Student: A phenylalanine sits among the leucines and charged side chains of a largely helical site on FlgN from Acetomicrobium. What should a binder put against that surface?

The target sequence is: MIVEGDLTFRESARKLADVIEAMALKLEGTAGLLKKERLLLAGKDYASLQSLLKELERSVSDFLGLEAERDRLARQLACVLGCDPKMSEIASNLEEETSKPLVDAADRLQRSMKGLKSEFEITSRLLDESKKLGDLVLSQLRGLTGSGFSVRG

The starting 64-residue minibinder is: MSKITKKEIRYVVPLAFIALISALALLISGKDPEKAAKAIKEVLEYLAVADEYTDLIYYGDDDQ

Here is the predicted structure of the unmutated complex.
């Protein structure tokens, strides 16, 4: 029979790694949604954009749930290990074979975050460019009408 | 000066998503370009600290 403490450490580390991997996958999926959003926005497919906005709202909820679970599992494992609930200390208090999935998951999460940040920056820049063009058009219309009317067709 | 506290850093990703959703909805509607610009600025503010989220997870909250 496997010693309960040993099984607990391996199981807890695996569960934490799985949650972190799920977070990474969620970030990667959201980055894909941002790419789709840019294409739909360029094509002015507002019906599909509304559906995609709801998918983004779900991503907010899903990530919040995953972060809460990550924090809970990290605190539980850190408590058993007698360390602070942070990945660097948790990993250093585990055998390499047990900690490797955690380190790999954290590394993937970091890469997924960088990828998502890049997609946010692209999308945010395009939105800012669209707003600047809108402001320019409104400014031209105000100058023509002298009243500052906002004309949208 | 960011309004984002260390405790809020763990939520920076959802906050960025919310700001982005707001910006897109406002741009799609065409109703309020000022609010859309504000939401875009919020996305940029959250993105500026996004790396701190992964640092928080890995190195923890070093609250002395």
């Amino acid at each position: 029979m496997i010693v309960e403490g040993d099984l607990t450490f391996r199981e807890s580390a695996r569960k934490l790694a799985d949650v972190i991997e799920a977070m990474a996958l969620k970030l990667e999926g959201t980055a894909g949604l941002l790419k789709k959003e840019r294409l739909l926005l360029a094509g002015k497919d507002y019906a599909s954009l509304q559906s995609l906005l709801k998918e983004l709202e779900r991503s907010v909820s899903d990530f919040l749930g995953l972060e809460a679970e990550r924090d809970r599992l990290a605190r539980q494992l850190a408590c058993v290990l007698g360390c602070d609930p942070k990945m660097s200390e948790i990993a250093s208090n585990l055998e390499e074979e047990t900690s490797k999935p955690l380190v790999d998951a954290a590394d993937r999460l970091q890469r997924s975050m960088k990828g998502l940040k890049s997609e946010f920056e692209i999308t945010s820049r395009l939105l800012d460019e669209s707003k600047k063009l809108g402001d320019l058009v409104l400014s031209q219309l105000r100058g023509l009408t002298g009243s500052g009317f906002s004309v949208r067709g | 000066m960011s309004k984002i506290t260390k405790k809020e850093i763990r939520y920076v990703v959802p906050l960025a998503f919310i700001a982005l959703i707001s910006a897109l909805a406002l741009l799609i509607s065409g109703k309020d370009p000022e609010k859309a610009a504000k939401a875009i600025k919020e996305v940029l503010e959250y993105l500026a600290v996004a790396d701190e989220y992964t640092d928080l997870i890995y190195y923890g909250d070093d609250d002395q």

Tutor: That is the target's Phe120, and both of the binder's helices reach it. Every structure and outcome here is predicted by computation, with no experiment behind it.

Student: Take the starting design as the reference. What does L47A/Y59N do?

Tutor: It underperforms badly in silico. In the reference, binder Leu47 in the second helix rests against target Lys117 and Phe120, while binder Tyr59 only grazes target Lys86 and Ser88. The mutant cannot be placed reliably, and neither change can be blamed alone.

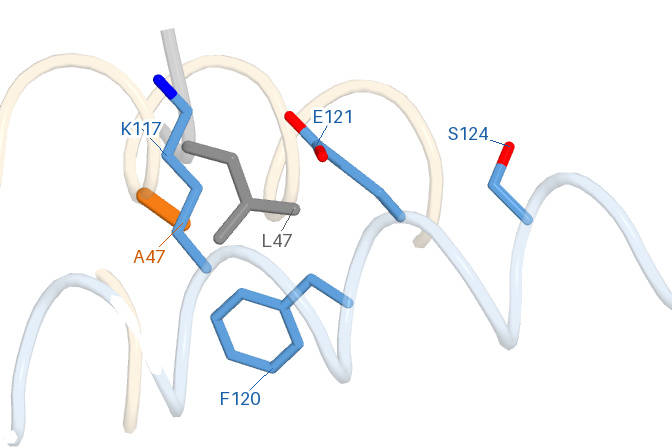
L47A beside target Lys117, Phe120, Glu121 and Ser124, with the old side chain gray, the new one orange and target residues blue. Dashes in these pictures mark polar contacts in a single prediction; the text follows the consensus of the predictions, so the two can differ.

Student: And I28L/Y59F?

Tutor: This pair also underperforms by a wide margin. Binder Ile28, in the first helix, meets a hydrophobic patch of target Tyr46, Leu49 and Leu53. Both changes look conservative, but without a trustworthy model of the complex, the loss goes unexplained.

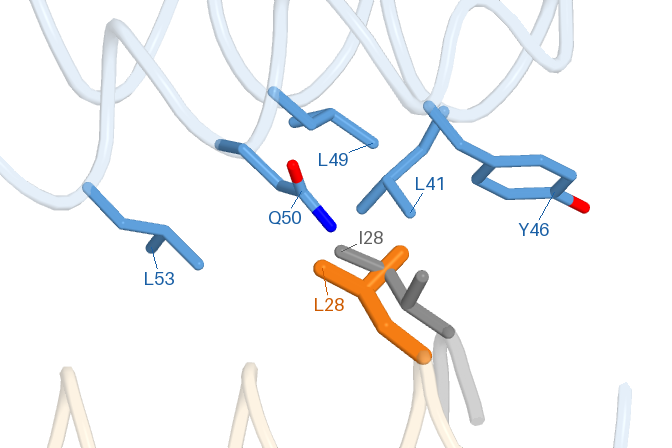
I28L with target Tyr46, Leu49 and Leu53.

Student: What about R10E?

Tutor: It falls far below the reference. Binder Arg10 forms salt bridges with target Glu67 and Asp71. No dependable arrangement emerges for the mutant, plausibly because glutamate turns attraction to those acids into repulsion.

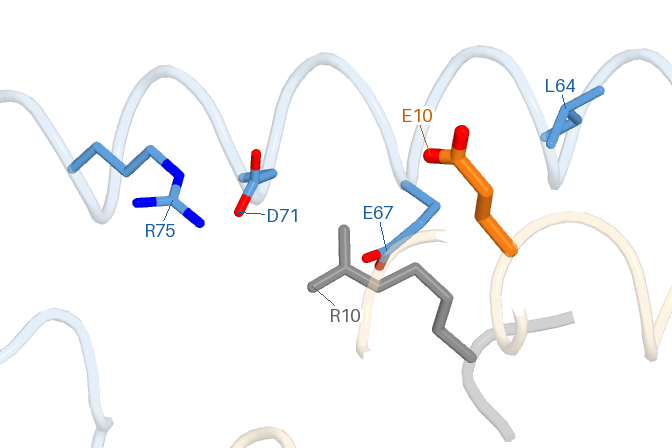
R10E near target Glu67, Asp71 and Arg75.

Student: How does G60M fare?

Tutor: It underperforms severely. Binder Gly60 lies in a loop and scarcely reaches target Lys86, and the mutant's placement is uncertain. Glycine's backbone freedom may matter, but the contacts offer no explanation.

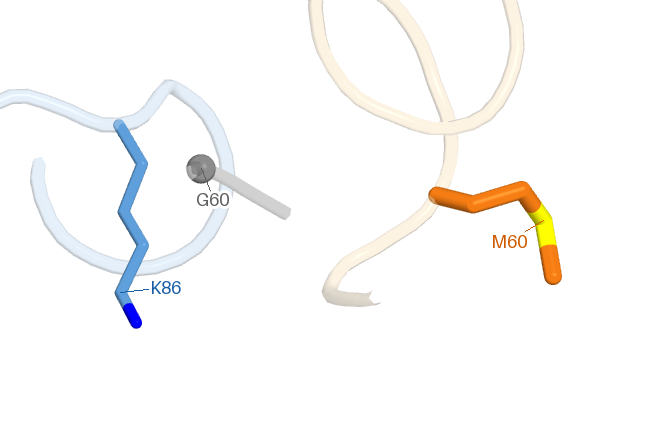
G60M near target Lys86, with the mutant laid onto the earlier design's pose.

Student: What happens with L24T?

Tutor: It outperforms in silico and becomes the reference. Binder Leu24 lies against target Glu37 and Leu53. Threonine keeps the leucine contact and hydrogen-bonds to the glutamate, so its methyl and hydroxyl groups seem to suit this partly polar spot.

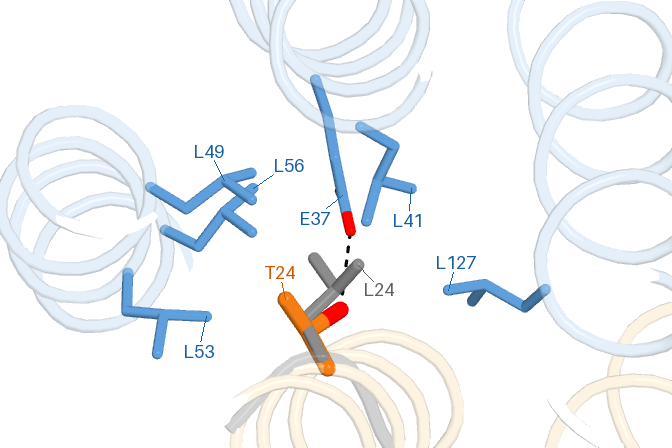
L24T among target Glu37, Leu49 and Leu53.

Student: And L44Q on top of that?

Tutor: The mutant outperforms, so the change is kept. Binder Leu44 hardly meets target Ser124, whereas glutamine hydrogen-bonds to it, which probably makes better use of the position. Binder Arg10 also ceases to sit near the like-charged target Arg75.

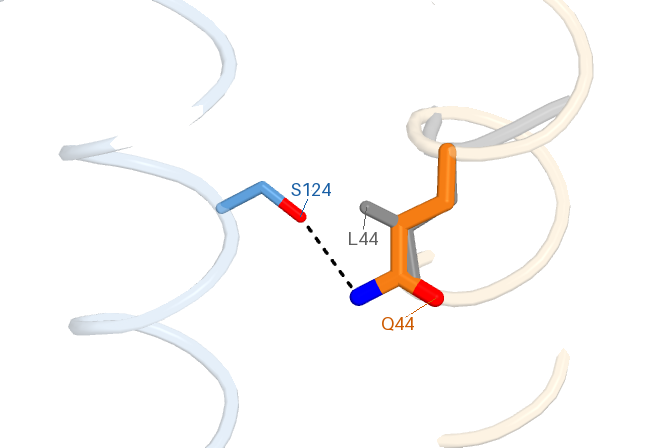
L44Q beside target Ser124.

Student: What does A48L do?

Tutor: It performs about the same, and the reference stays. Alanine and leucine at binder position 48 both just brush target Lys117, so the extra bulk apparently finds little to hold.

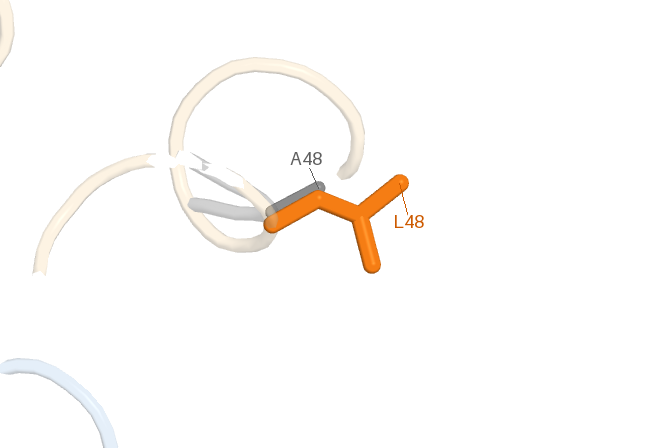
A48L, with no target residue close enough to draw.

Student: How about D51P?

Tutor: The result is level in silico, and the change is not kept. Binder Asp51 has a salt bridge to target Lys117, which proline replaces with simple packing. That charge pair seems dispensable here, and even proline's tendency to disturb helices brings no evident cost.

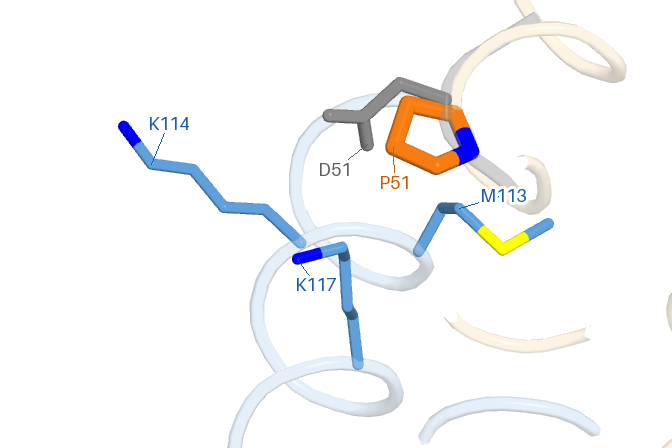
D51P near target Met113, Lys114 and Lys117.

Student: And Y58A?

Tutor: It underperforms. Binder Tyr58 nestles against target Met87, Ser88 and Ala106, with backbone hydrogen bonds to the first two. Alanine retains only glancing contact, and binder Thr54 loses target Leu109. A larger side chain may help hold the backbone where it can pair.

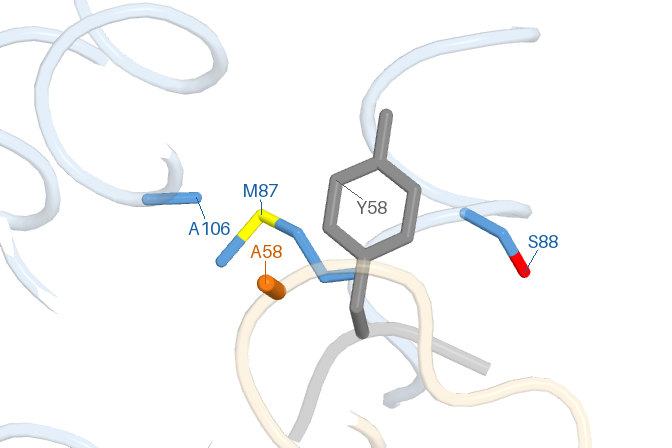
Y58A with target Met87, Ser88 and Ala106.

Student: What comes of I40K/L47Q?

Tutor: The mutant underperforms heavily. Binder Ile40 contacts target Leu127, Asp128 and Lys131, and binder Leu47 contacts target Lys117, Phe120 and Glu121. Making both polar may remove too much hydrophobic surface, though there is no reliable complex to inspect and their effects cannot be separated.

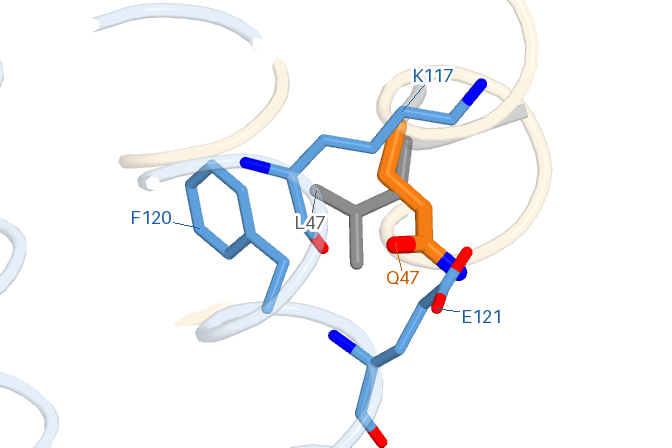
L47Q beside target Lys117, Phe120 and Glu121.

Student: What about I57D?

Tutor: In silico it does far worse than the reference. Binder Ile57 leans on target Arg70 and pairs its backbone with target Met87. Aspartate gives up both for a hydrogen bond to target Ser88. Binder Tyr59 picks up the arginine, but binder Ile18, Val43 and Tyr53 lose target Val60, Phe120 and Met23, respectively, suggesting a disturbance across the interface.

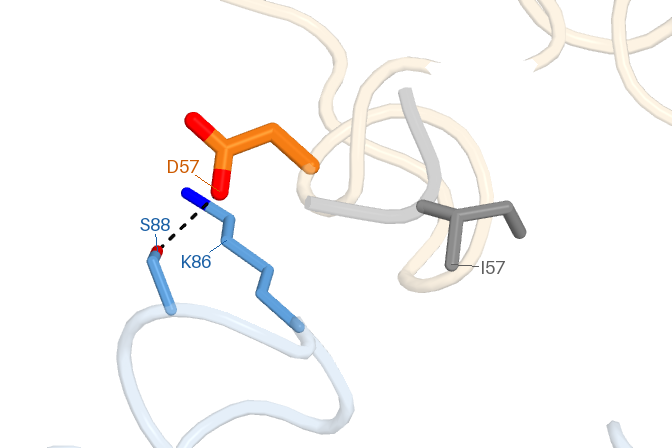
I57D near target Lys86 and Ser88, with the old binder laid onto the new pose.

Student: And Y58I?

Tutor: It roughly matches the reference, which keeps its tyrosine. Isoleucine preserves the backbone hydrogen bonds to target Met87 and Ser88 while touching target Ala106 and Gln110. Set beside the alanine mutant, this suggests that the position needs some bulk but can do without a ring.

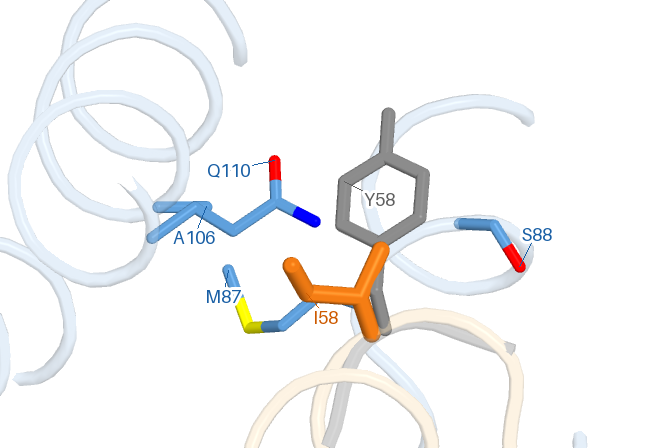
Y58I with target Met87, Ser88, Ala106 and Gln110.

Student: How does A25R/L27V do?

Tutor: It outperforms, and both changes carry forward. Binder Ala25 only skims target Leu53, while arginine lies against it and forms a salt bridge with target Glu57. At binder position 27, valine keeps target Ser130 and exchanges Lys131 for Leu127. Binder Thr24 also gains target Leu49. The salt bridge is an appealing explanation, but neither change appears alone.

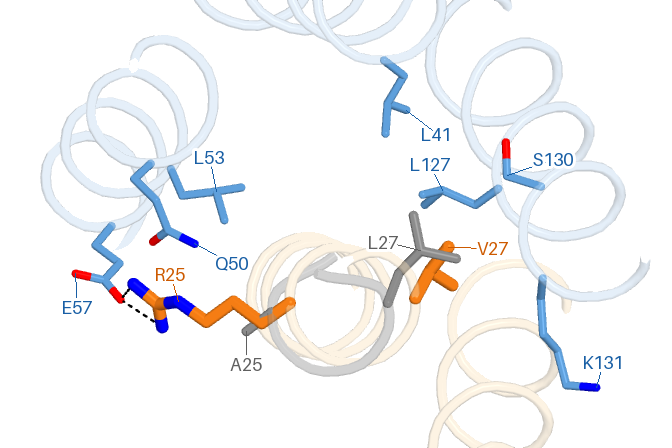
A25R/L27V with target Leu53, Glu57, Leu127, Ser130 and Lys131.

Student: What does L47A do by itself on this reference?

Tutor: It outperforms in silico and is adopted. Binder Leu47 contacts target Lys117, Phe120 and Glu121, and alanine keeps only the phenylalanine. Target Ser124 gains packing from binder Val43 but loses its hydrogen bond with binder Gln44. Perhaps the smaller residue lets the helix settle differently. The poor showing of L47A/Y59N could therefore reflect Y59N, the combination or the different background.

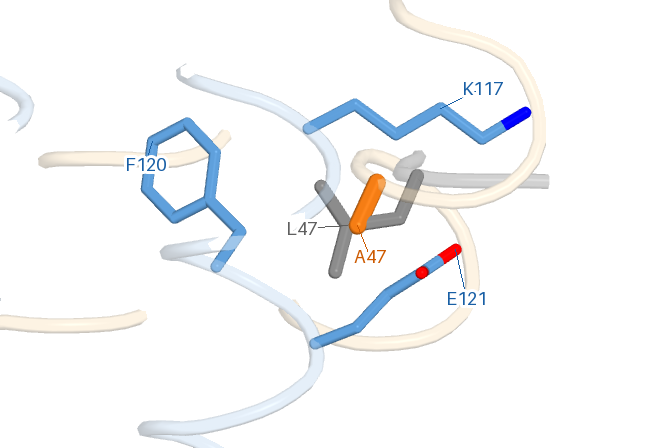
L47A beside target Lys117, Phe120 and Glu121.

Student: And I18V/A50Y?

Tutor: That pair underperforms. Binder Ala50 touches target Met113, and tyrosine extends to Leu116, Lys117 and Phe120 as well. However, shortening binder Ile18 forfeits target Val60, and binder Tyr11, Phe17 and Thr24 each lose some packing. The valine may be too short, or the tyrosine may wedge the first helix away.

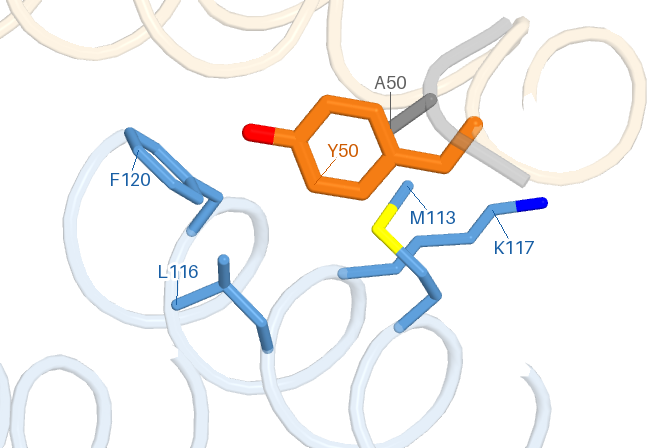
A50Y against target Met113, Leu116, Lys117 and Phe120.

Student: What about A23M?

Tutor: It underperforms in silico. Binder Ala23 is just within reach of target Leu127, whereas methionine presses on both that residue and target Ser124. Elsewhere, binder Phe17 trades target Leu34 and Leu56 for Ser59, binder Ile21 gains target Leu53, binder Ala36 loses target Lys131, and binder Arg10 nears target Arg75. The added bulk seems to shift the wider fit unfavorably.

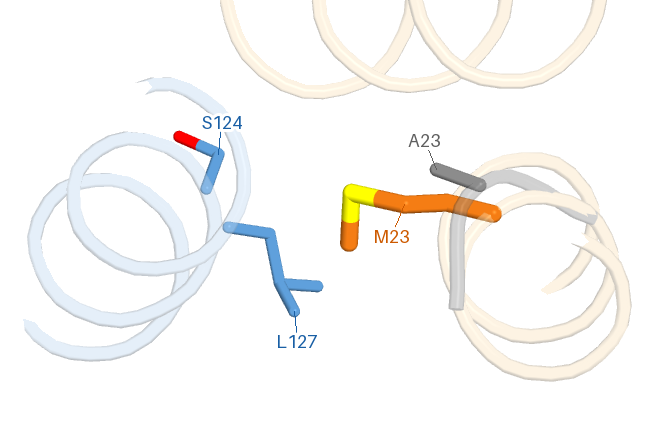
A23M beside target Ser124 and Leu127.

Student: How does A48D/Y59H compare?

Tutor: It comes out about even, so neither change is retained. Histidine preserves binder Tyr59's backbone hydrogen bond to target Lys86. Aspartate loses binder Ala48's backbone hydrogen bond to target Lys117 and sits near the like-charged target Glu121, while binder Ala47 loses target Phe120. The contacts do not explain why these apparent drawbacks are tolerated.

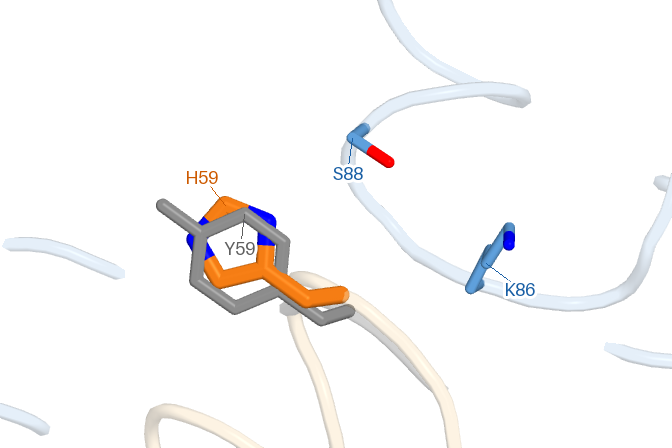
Y59H near target Lys86 and Ser88.

Student: And I28V/A47V?

Tutor: There is no clear difference, and the reference stands. Valine at binder position 28 keeps target Tyr46 but loses Leu49. At binder position 47, it adds target Lys117 and Glu121 to Phe120. The changes could offset each other, or both could be neutral.

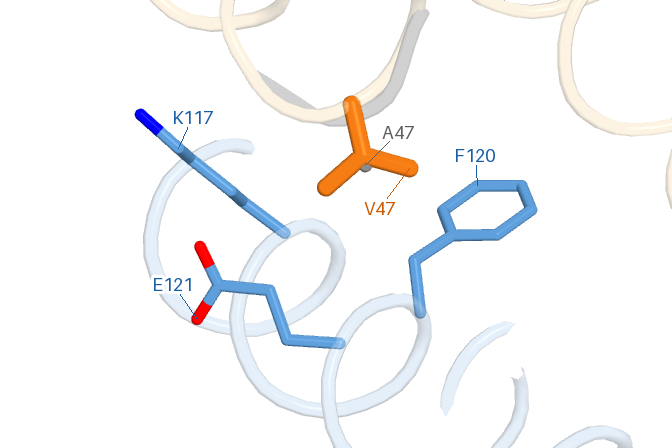
A47V with target Lys117, Phe120 and Glu121.

Student: What does F17L/D51E do?

Tutor: It outperforms in silico and takes over as the reference. Leucine at binder position 17 keeps target Thr30, Val60 and Phe120, gains Ser59, and releases Leu34, Leu56 and Leu116. Binder Glu51 retains the salt bridge to target Lys117 and adds packing against it and target Lys114. A less bulky hydrophobe or a longer acid may fit better, but the credit cannot be divided.

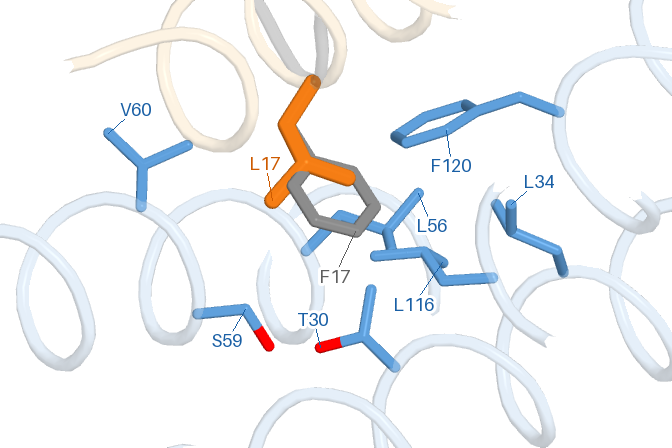
F17L among target Thr30, Leu34, Ser59, Val60 and Phe120.

Student: Which design is best overall?

Tutor: That one, which far outperforms the start in silico and has a confidently predicted interface. It carries F17L/L24T/A25R/L27V/L44Q/L47A/D51E.

Its sequence is: MSKITKKEIRYVVPLALIALISATRLVISGKDPEKAAKAIKEVQEYAAVAEEYTDLIYYGDDDQ

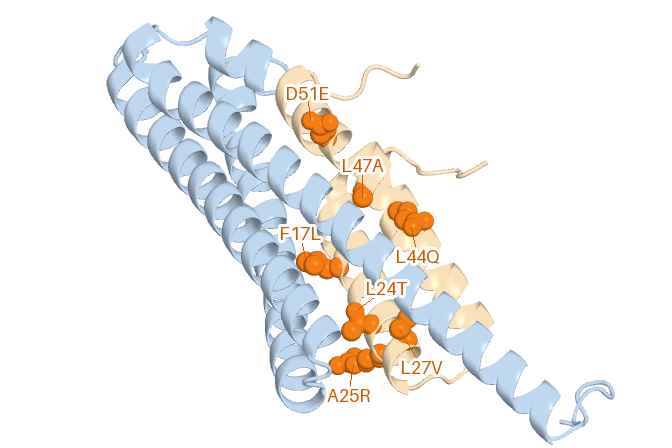
The whole final complex, with the target pale blue, the binder pale orange and side chains that differ from the start as orange spheres.

Student: So what does this target want from a binder?

Tutor: The predictions favor a hydrophobic core with well-matched polar partners around it. Binder Ala16, Leu17, Leu20, Val43 and Ala47 surround target Phe120. Binder Val13, Pro14 and Tyr53 cover target Phe63, although no mutant probes them. Binder Ile28 meets target Tyr46 and Leu49, and binder Val27 and Ile40 meet target Leu127.

For the polar partners, they favor binder Arg10 facing target Glu67 and Asp71, and a small hydrogen-bond donor, binder Thr24, facing target Glu37. Binder Arg25 opposite target Glu57 and binder Glu51 opposite target Lys117 are supported only as parts of paired changes. Binder Gln44 helps when introduced, though its hydrogen bond does not persist. Sizeable hydrophobic residues at binder positions 57 and 58 appear to sustain backbone pairing with target Met87 and Ser88.

On the binder, the predictions disfavor acids at 10 or 57, alanine at 58, methionine at 23 or 60, and making 40 and 47 polar together. They also warn against adding bulk merely to gain contact, since a local gain can come with losses elsewhere along the helices.